User: A methionine sits in a loop of my target, an HMA domain-containing protein from a Bacillota bacterium, and a 69-residue minibinder lies against it.

The target is: MDKLIDYTLTKVETLNRGKEEITITNKDDKTILTITKMLTCTGCDMEVEGIEKDEDNYNVYIKLIKPCENKMNLQVITYKEVTLEIDNENLDKDYKFNIIWK

The starting binder is: GKFEEFLYYLALLARKKGVKILSVEFDKNGNLNIELEDKNGDYVQITVRKKDLKYSPKEIVAVIEEALQ

In silico complex, binder last:
């Protein structure tokens, strides 16, 4: 049913300051999706699992990683940013992105 | 003791990274709360949970260093 969409993970960065946000930039041949998530511990993370197309909806699945309880984990606020590039040939004219946190 | 050794390693890290130590306090639950001002002037609040105080001071400071950019 759902179609997997190819993408390129072009940037992964974690900073001690930032803002949770999602931005979309359209260019002639590519669409750039930037996702920034606040993380609350050193063992917390997020990983992009994939993009699935359902009609005009492009669902970006992101896994939230929990810390391993048998390791030291500091409580500290950080912001992780990931940047995805999707060739416009893989996007319908009236596309819509949804971020699915799992 | 361990706490004096922790403060020693934390002071070394702070000097290395250009970070100010604003406070180091145990809370009522036994967690160690640390407030730093990084080289950019941003505040960083770090909590070492009580259960993680079993690790050596050097190990704790090493993980703190990883959390600073």
């Amino acid at each position: 049913m759902d179609k997997l969409i190819d993408y390129t993970l072009t940037k992964v960065e974690t900073l001690n300051r930032g803002k949770e946000e999602i931005t979309i930039t359209n260019k002639d041949d590519k669409t750039i999706l930037t996702i920034t998530k606040m993380l609350t511990c050193t063992g917390c993370d997020m990983e992009v699992e994939g993009i699935e197309k359902d009609e005009d909806n492009y669902n970006v699945y992101i896994k939230l990683i929990k810390p391993c309880e048998n390791k030291m984990n500091l409580q500290v606020i950080t912001y992780k940013e990931v940047t995805l590039e999707i060739d416009n040939e893989n996007l319908d004219k009236d596309y819509k992105f949804n971020i699915i946190w799992k | 003791g361990k706490f004096e050794e922790f403060l020693y390693y934390l002071a070394l890290l702070a000097r290395k990274k250009g970070v100010k130590i604003l406070s180091v306090e145990f809370d009522k639950n036994g967690n160690l709360n640390i407030e730093l001002e990084d080289k950019n002037g941003d505040y960083v609040q770090i909590t070492v949970r009580k259960k993680d105080l079993k690790y050596s001071p050097k190990e704790i400071v090493a993980v703190i260093e990883e959390a600073l950019q």

How is each mutant assessed?

Advisor: Structures and outcomes are all computed, with binding inferred from how the modelled interface scores, and nothing is measured. The methionine is the target's Met72. Each mutant adds one binder substitution to the running best, initially the starting design, and is compared with it.

User: The binder's loop residue Tyr55 rests on that Met72. What does p.Tyr55Met do?

Advisor: The mutant is a poorer predicted binder and is dropped. It has no reliably modelled pose. A flexible methionine may support the target's Met72 less well than a broad aromatic ring.

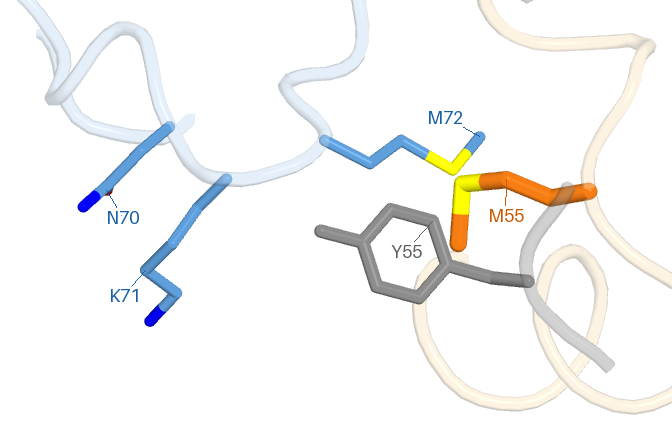
Binder p.Tyr55Met near target Asn70, Lys71 and Met72, with the old side chain gray, the new one orange and target residues blue. In every panel, a dashed line is a polar contact in that particular model; a bond that most other predictions lack is treated as absent in the text.

User: Arg49, in a binder loop, lies against the target's Gln75. How about p.Arg49Lys?

Advisor: It is inferior by the score, and its placement is uncertain. The charge is unchanged, so arginine's reach or flat guanidinium group may matter.

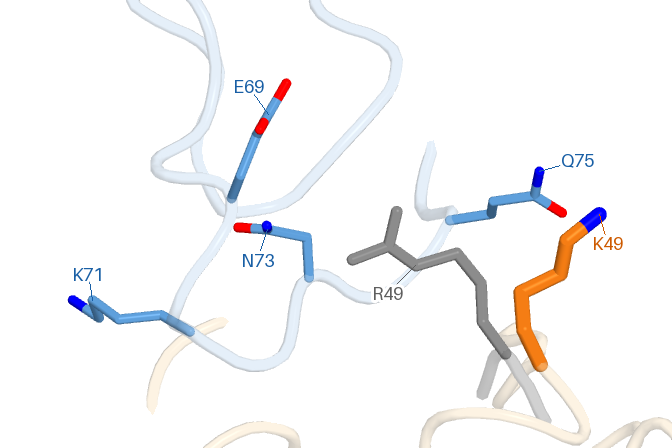
Binder p.Arg49Lys near target Glu69, Lys71, Asn73 and Gln75.

User: On binder strand 3, Thr47 touches the target's Gln75, and their backbones hydrogen-bond. And p.Thr47Met?

Advisor: This is predicted to be tolerated, without gain, so threonine stays. Both contacts persist, probably because a backbone bond asks little of the side chain.

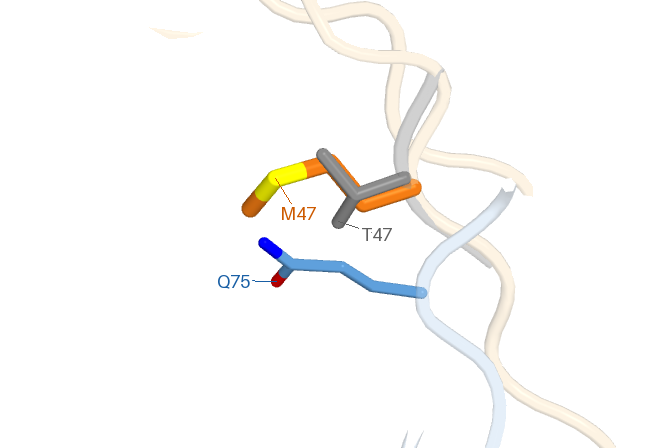
Binder p.Thr47Met beside target Gln75.

User: Val63, on binder helix 3, contacts the target's Met72 and Leu74. What follows from p.Val63Glu?

Advisor: The mutant is expected to be a stronger binder and becomes the running best. Glu63 keeps both contacts and also touches and hydrogen-bonds to the target's Thr42, while the binder's Tyr55 gains a bond to the backbone of target Asn70. Glutamate's methylenes apparently preserve the packing as its tip reaches a polar partner.

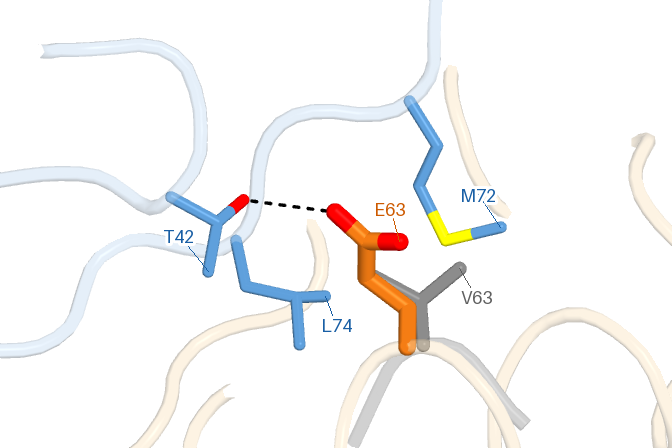
Binder p.Val63Glu with target Thr42, Met72 and Leu74.

User: Ile46, on binder strand 3, nestles against the target's Leu74 and Val76. What about p.Ile46Arg?

Advisor: It is predicted to be severely damaging and is discarded. No dependable pose emerges, plausibly because a charge is costly to bury against two hydrocarbon side chains.

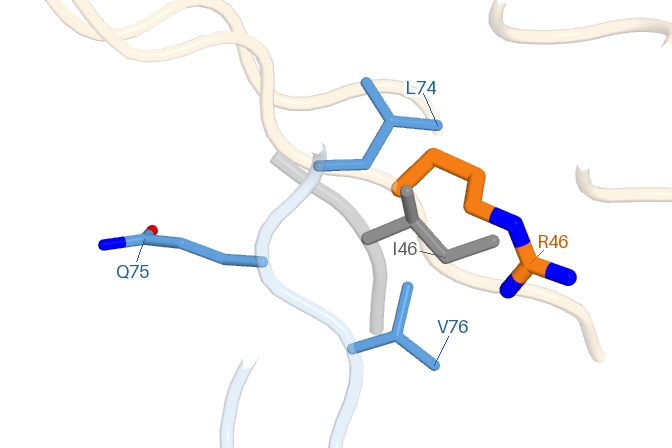
Binder p.Ile46Arg near target Leu74, Gln75 and Val76.

User: And p.Ile46Lys, against the same pair?

Advisor: That is a much poorer predicted binder too, again without a trustworthy pose. Both results suggest that this patch needs a nonpolar partner.

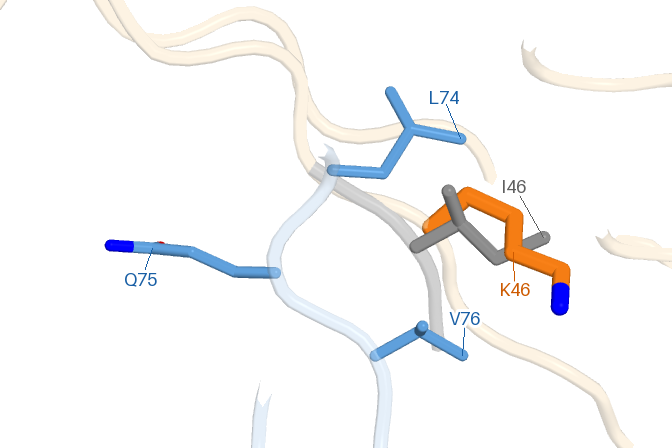
Binder p.Ile46Lys near target Leu74, Gln75 and Val76.

User: The backbone of Ala67, on binder helix 3, hydrogen-bonds to the target's Asn16. How does p.Ala67Lys fare?

Advisor: Weaker binding is expected, so alanine remains. Lys67 reaches the target's Thr42 and Val76 but loses the bond to Asn16, which the binder's Asp38 now engages. The longer side chain may nudge the helix out of place.

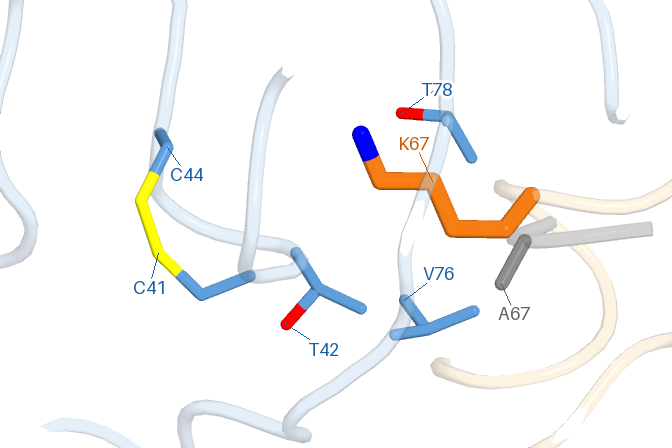
Binder p.Ala67Lys near target Cys41, Thr42, Cys44, Val76 and Thr78.

User: Asp42, on binder strand 3, touches the target's Arg17 and forms a salt bridge with it. What does p.Asp42Asn change?

Advisor: The score hardly moves, and aspartate is kept. Asn42 still touches Arg17 and hydrogen-bonds to it, so a neutral polar partner seems sufficient.

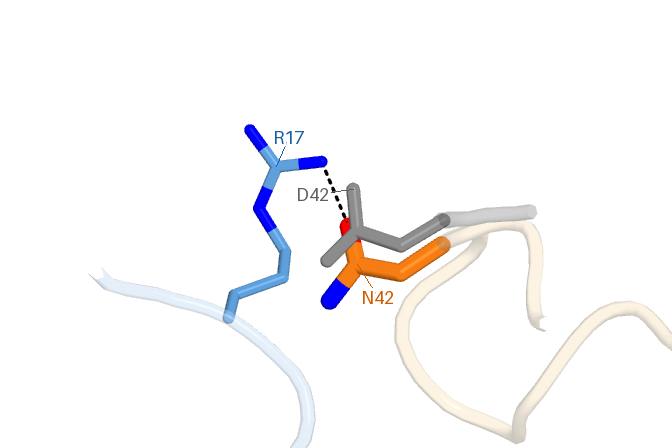
Binder p.Asp42Asn beside target Arg17.

User: The binder's Tyr55 now hydrogen-bonds to the backbones of target Asn70 and Met72, besides resting on Met72. What of p.Tyr55Arg?

Advisor: It is far inferior by the score and cannot be placed with confidence. Like methionine, arginine lacks the ring and hydroxyl that seem to fit this loop.

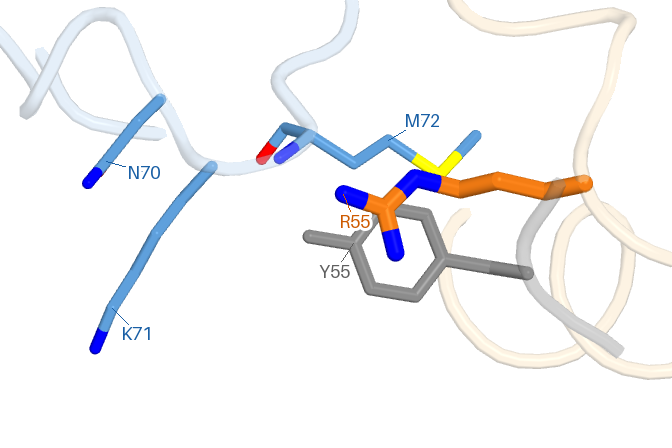
Binder p.Tyr55Arg near target Asn70, Lys71 and Met72.

User: Ile60, on binder helix 3, also leans on the target's Met72. And p.Ile60Glu?

Advisor: A much weaker binder is expected, and no reliable pose results. The carboxylate probably disrupts the nonpolar surroundings of Met72, perhaps lacking the polar partner available at binder position 63.

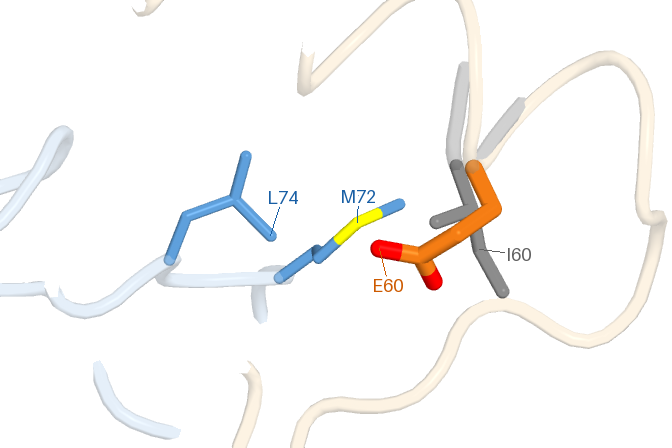
Binder p.Ile60Glu, overlaid on the earlier design's pose, with target Met72 and Leu74.

User: Lys51, on binder helix 2, makes a salt bridge to the target's Glu69 and a hydrogen bond to its backbone. What happens with p.Lys51Phe?

Advisor: The substitution is predicted to be tolerated, though it is not adopted. Phe51 only grazes Glu69, so those polar links apparently contribute little.

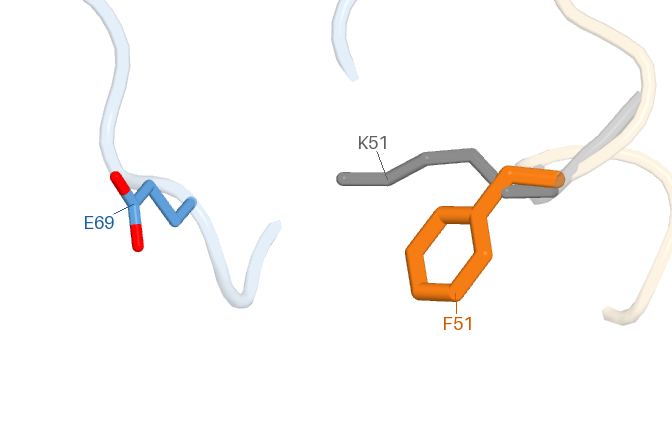
Binder p.Lys51Phe beside target Glu69.

User: Glu66, on binder helix 3, has no lasting contact with the target. What about p.Glu66Lys?

Advisor: This mutant is superior by the score and takes over as the running best. Lys66 makes no lasting contact either, although the binder's Ala67 now meets the target's Val76. The effect may be indirect, as the contacts at position 66 do not explain it.

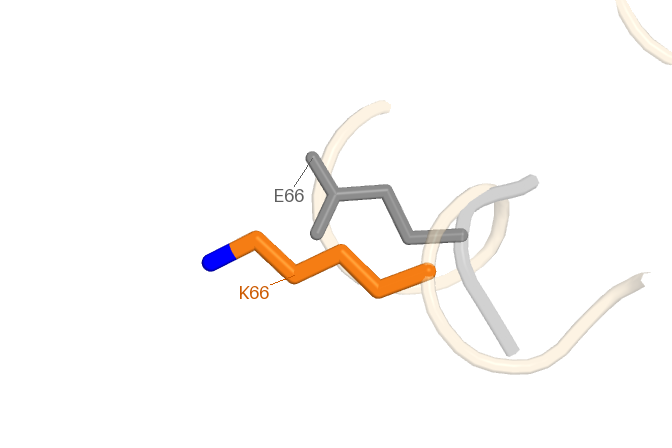
Binder p.Glu66Lys, with no target residue close enough to draw.

User: Gln45, on binder strand 3, just brushes the target's Gln75 and Val76. How does p.Gln45Pro do?

Advisor: It is an equally good predicted binder, and glutamine stays. Pro45 brushes the same residues, suggesting that little depends on this side chain.

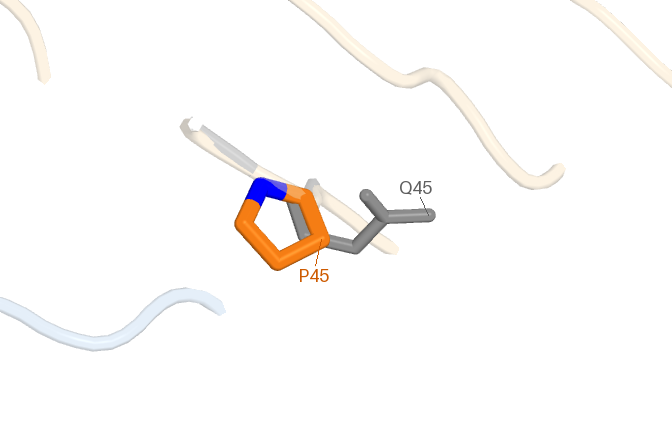
Binder p.Gln45Pro, with no target residue within drawing range.

User: With Lys66 present, the binder's Ile46 still sits against target Leu74 and Val76. What does p.Ile46Arg do here?

Advisor: Once more it is predicted to be highly damaging, with no credible pose. The likely cost of burying a charge persists in this background.

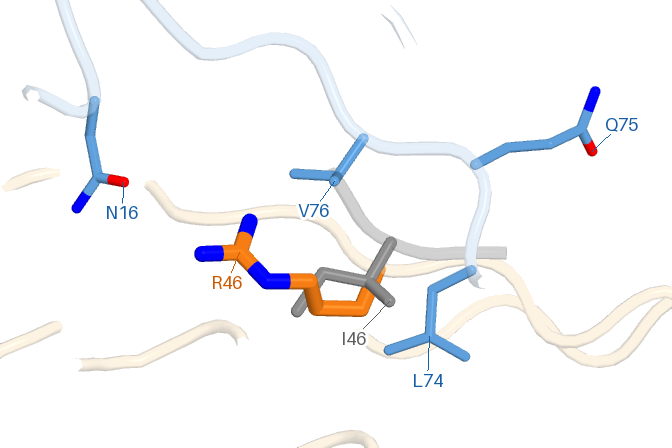
Binder p.Ile46Arg near target Asn16, Leu74, Gln75 and Val76.

User: Asp38, on binder strand 2, makes only glancing contact with the target's Asn16. And p.Asp38Asn?

Advisor: It is predicted to be strongly advantageous, giving a new running best. Asn38 hydrogen-bonds to Asn16, and the binder's Gln69 gains packing and a backbone hydrogen bond to that same residue. An amide both donates and accepts hydrogen bonds, which may suit this neutral partner better than a carboxylate does.

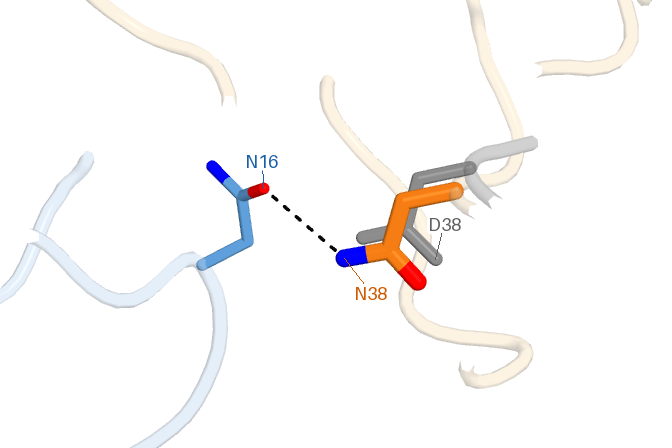
Binder p.Asp38Asn beside target Asn16.

User: The binder's Thr47 retains its packing and backbone bond with target Gln75. What about p.Thr47Ile?

Advisor: By the score it is about level, so it is not carried forward. Isoleucine keeps both contacts, as methionine does, again implying that the backbone does the work.

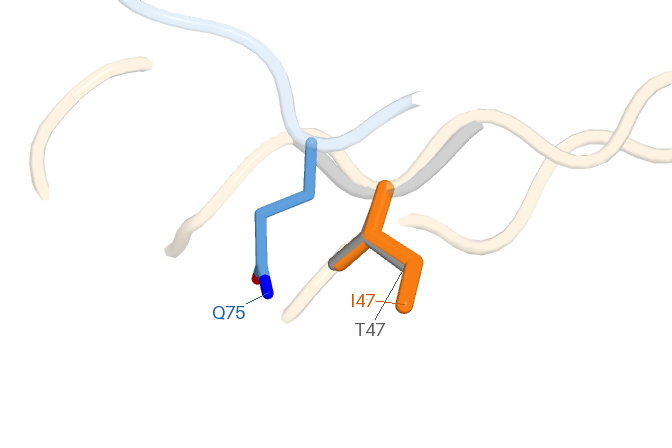
Binder p.Thr47Ile beside target Gln75.

User: Val44, on binder strand 3, lies against the target's Asn16. How does p.Val44Leu compare?

Advisor: Similar binding is expected, and valine remains. Leu44 additionally reaches the target's Val76, and the binder's Asp42 now touches Asn16, but these extra contacts seem to add little.

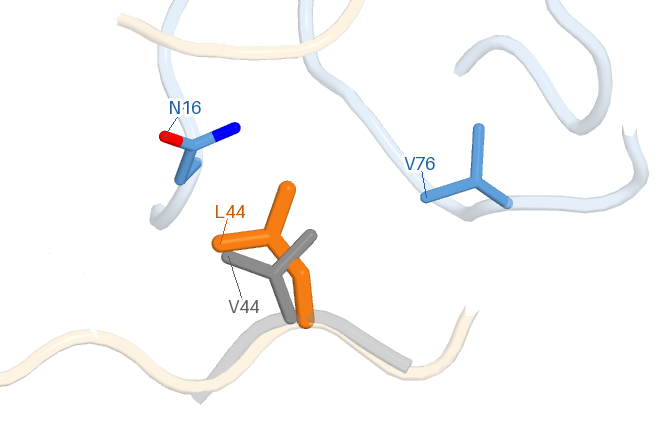
Binder p.Val44Leu with target Asn16 and Val76.

User: The binder's Gln45 now skims target Gln75, Val76 and Ile77. What does p.Gln45Pro do alongside Asn38?

Advisor: It is again predicted to be tolerated and leaves the running best unchanged. Pro45 skims only Gln75 and Val76, consistent with a peripheral position.

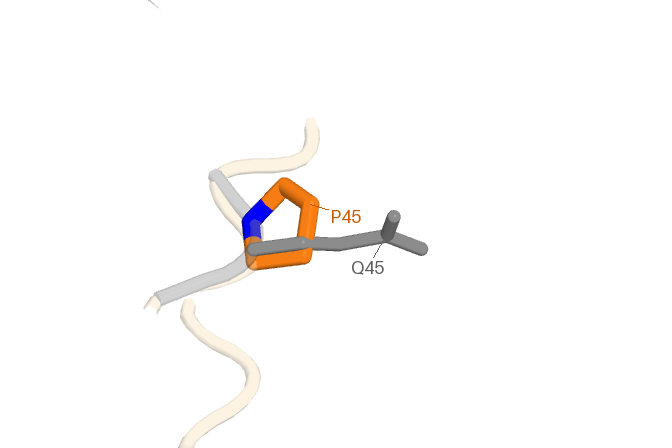
Binder p.Gln45Pro, with no target residue near enough to show.

User: Which design comes out best overall?

Advisor: The one carrying p.Asp38Asn, p.Val63Glu and p.Glu66Lys. It is a far better predicted binder than the start, with a confidently modelled interface.

Its sequence is: GKFEEFLYYLALLARKKGVKILSVEFDKNGNLNIELENKNGDYVQITVRKKDLKYSPKEIVAEIEKALQ

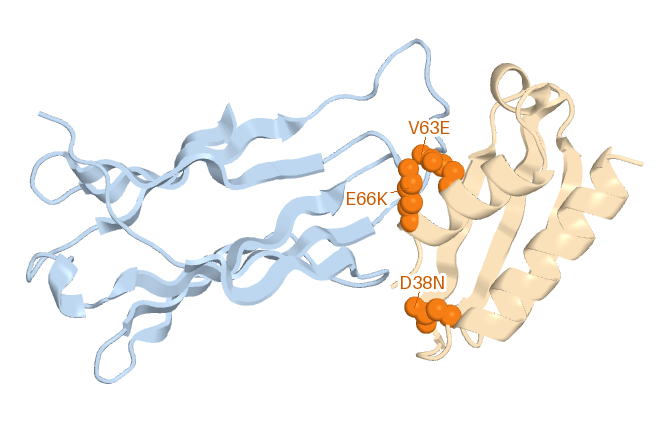
The final complex, with the target pale blue, the binder pale orange and side chains that differ from the start as orange spheres.

User: What does this target want from a binder?

Advisor: The predictions favor nonpolar cover for the target's Met72, Leu74 and Val76. The binder supplies Tyr55 and Ile60 at Met72, Ile46 at Leu74 and Val76, and Val48 and Ile64, both untested, at Leu74. Binder position 47 pairs with the target's Gln75 through its backbone and accepts threonine, methionine or isoleucine, while position 49 favors arginine over lysine.

Around this core, the models prefer well-placed polar groups: binder Glu63 reaching target Thr42, and binder Asn38 joining Ala67 and Gln69 in hydrogen bonds to target Asn16. Lysine is favored over glutamate at binder position 66, for unclear reasons, and positions 42, 44, 45 and 51 tolerate the changes tried.

In the binder, the predictions argue against a positive charge at position 46, a negative one at 60, swapping Tyr55 for a flexible chain, and enlarging Ala67 to lysine.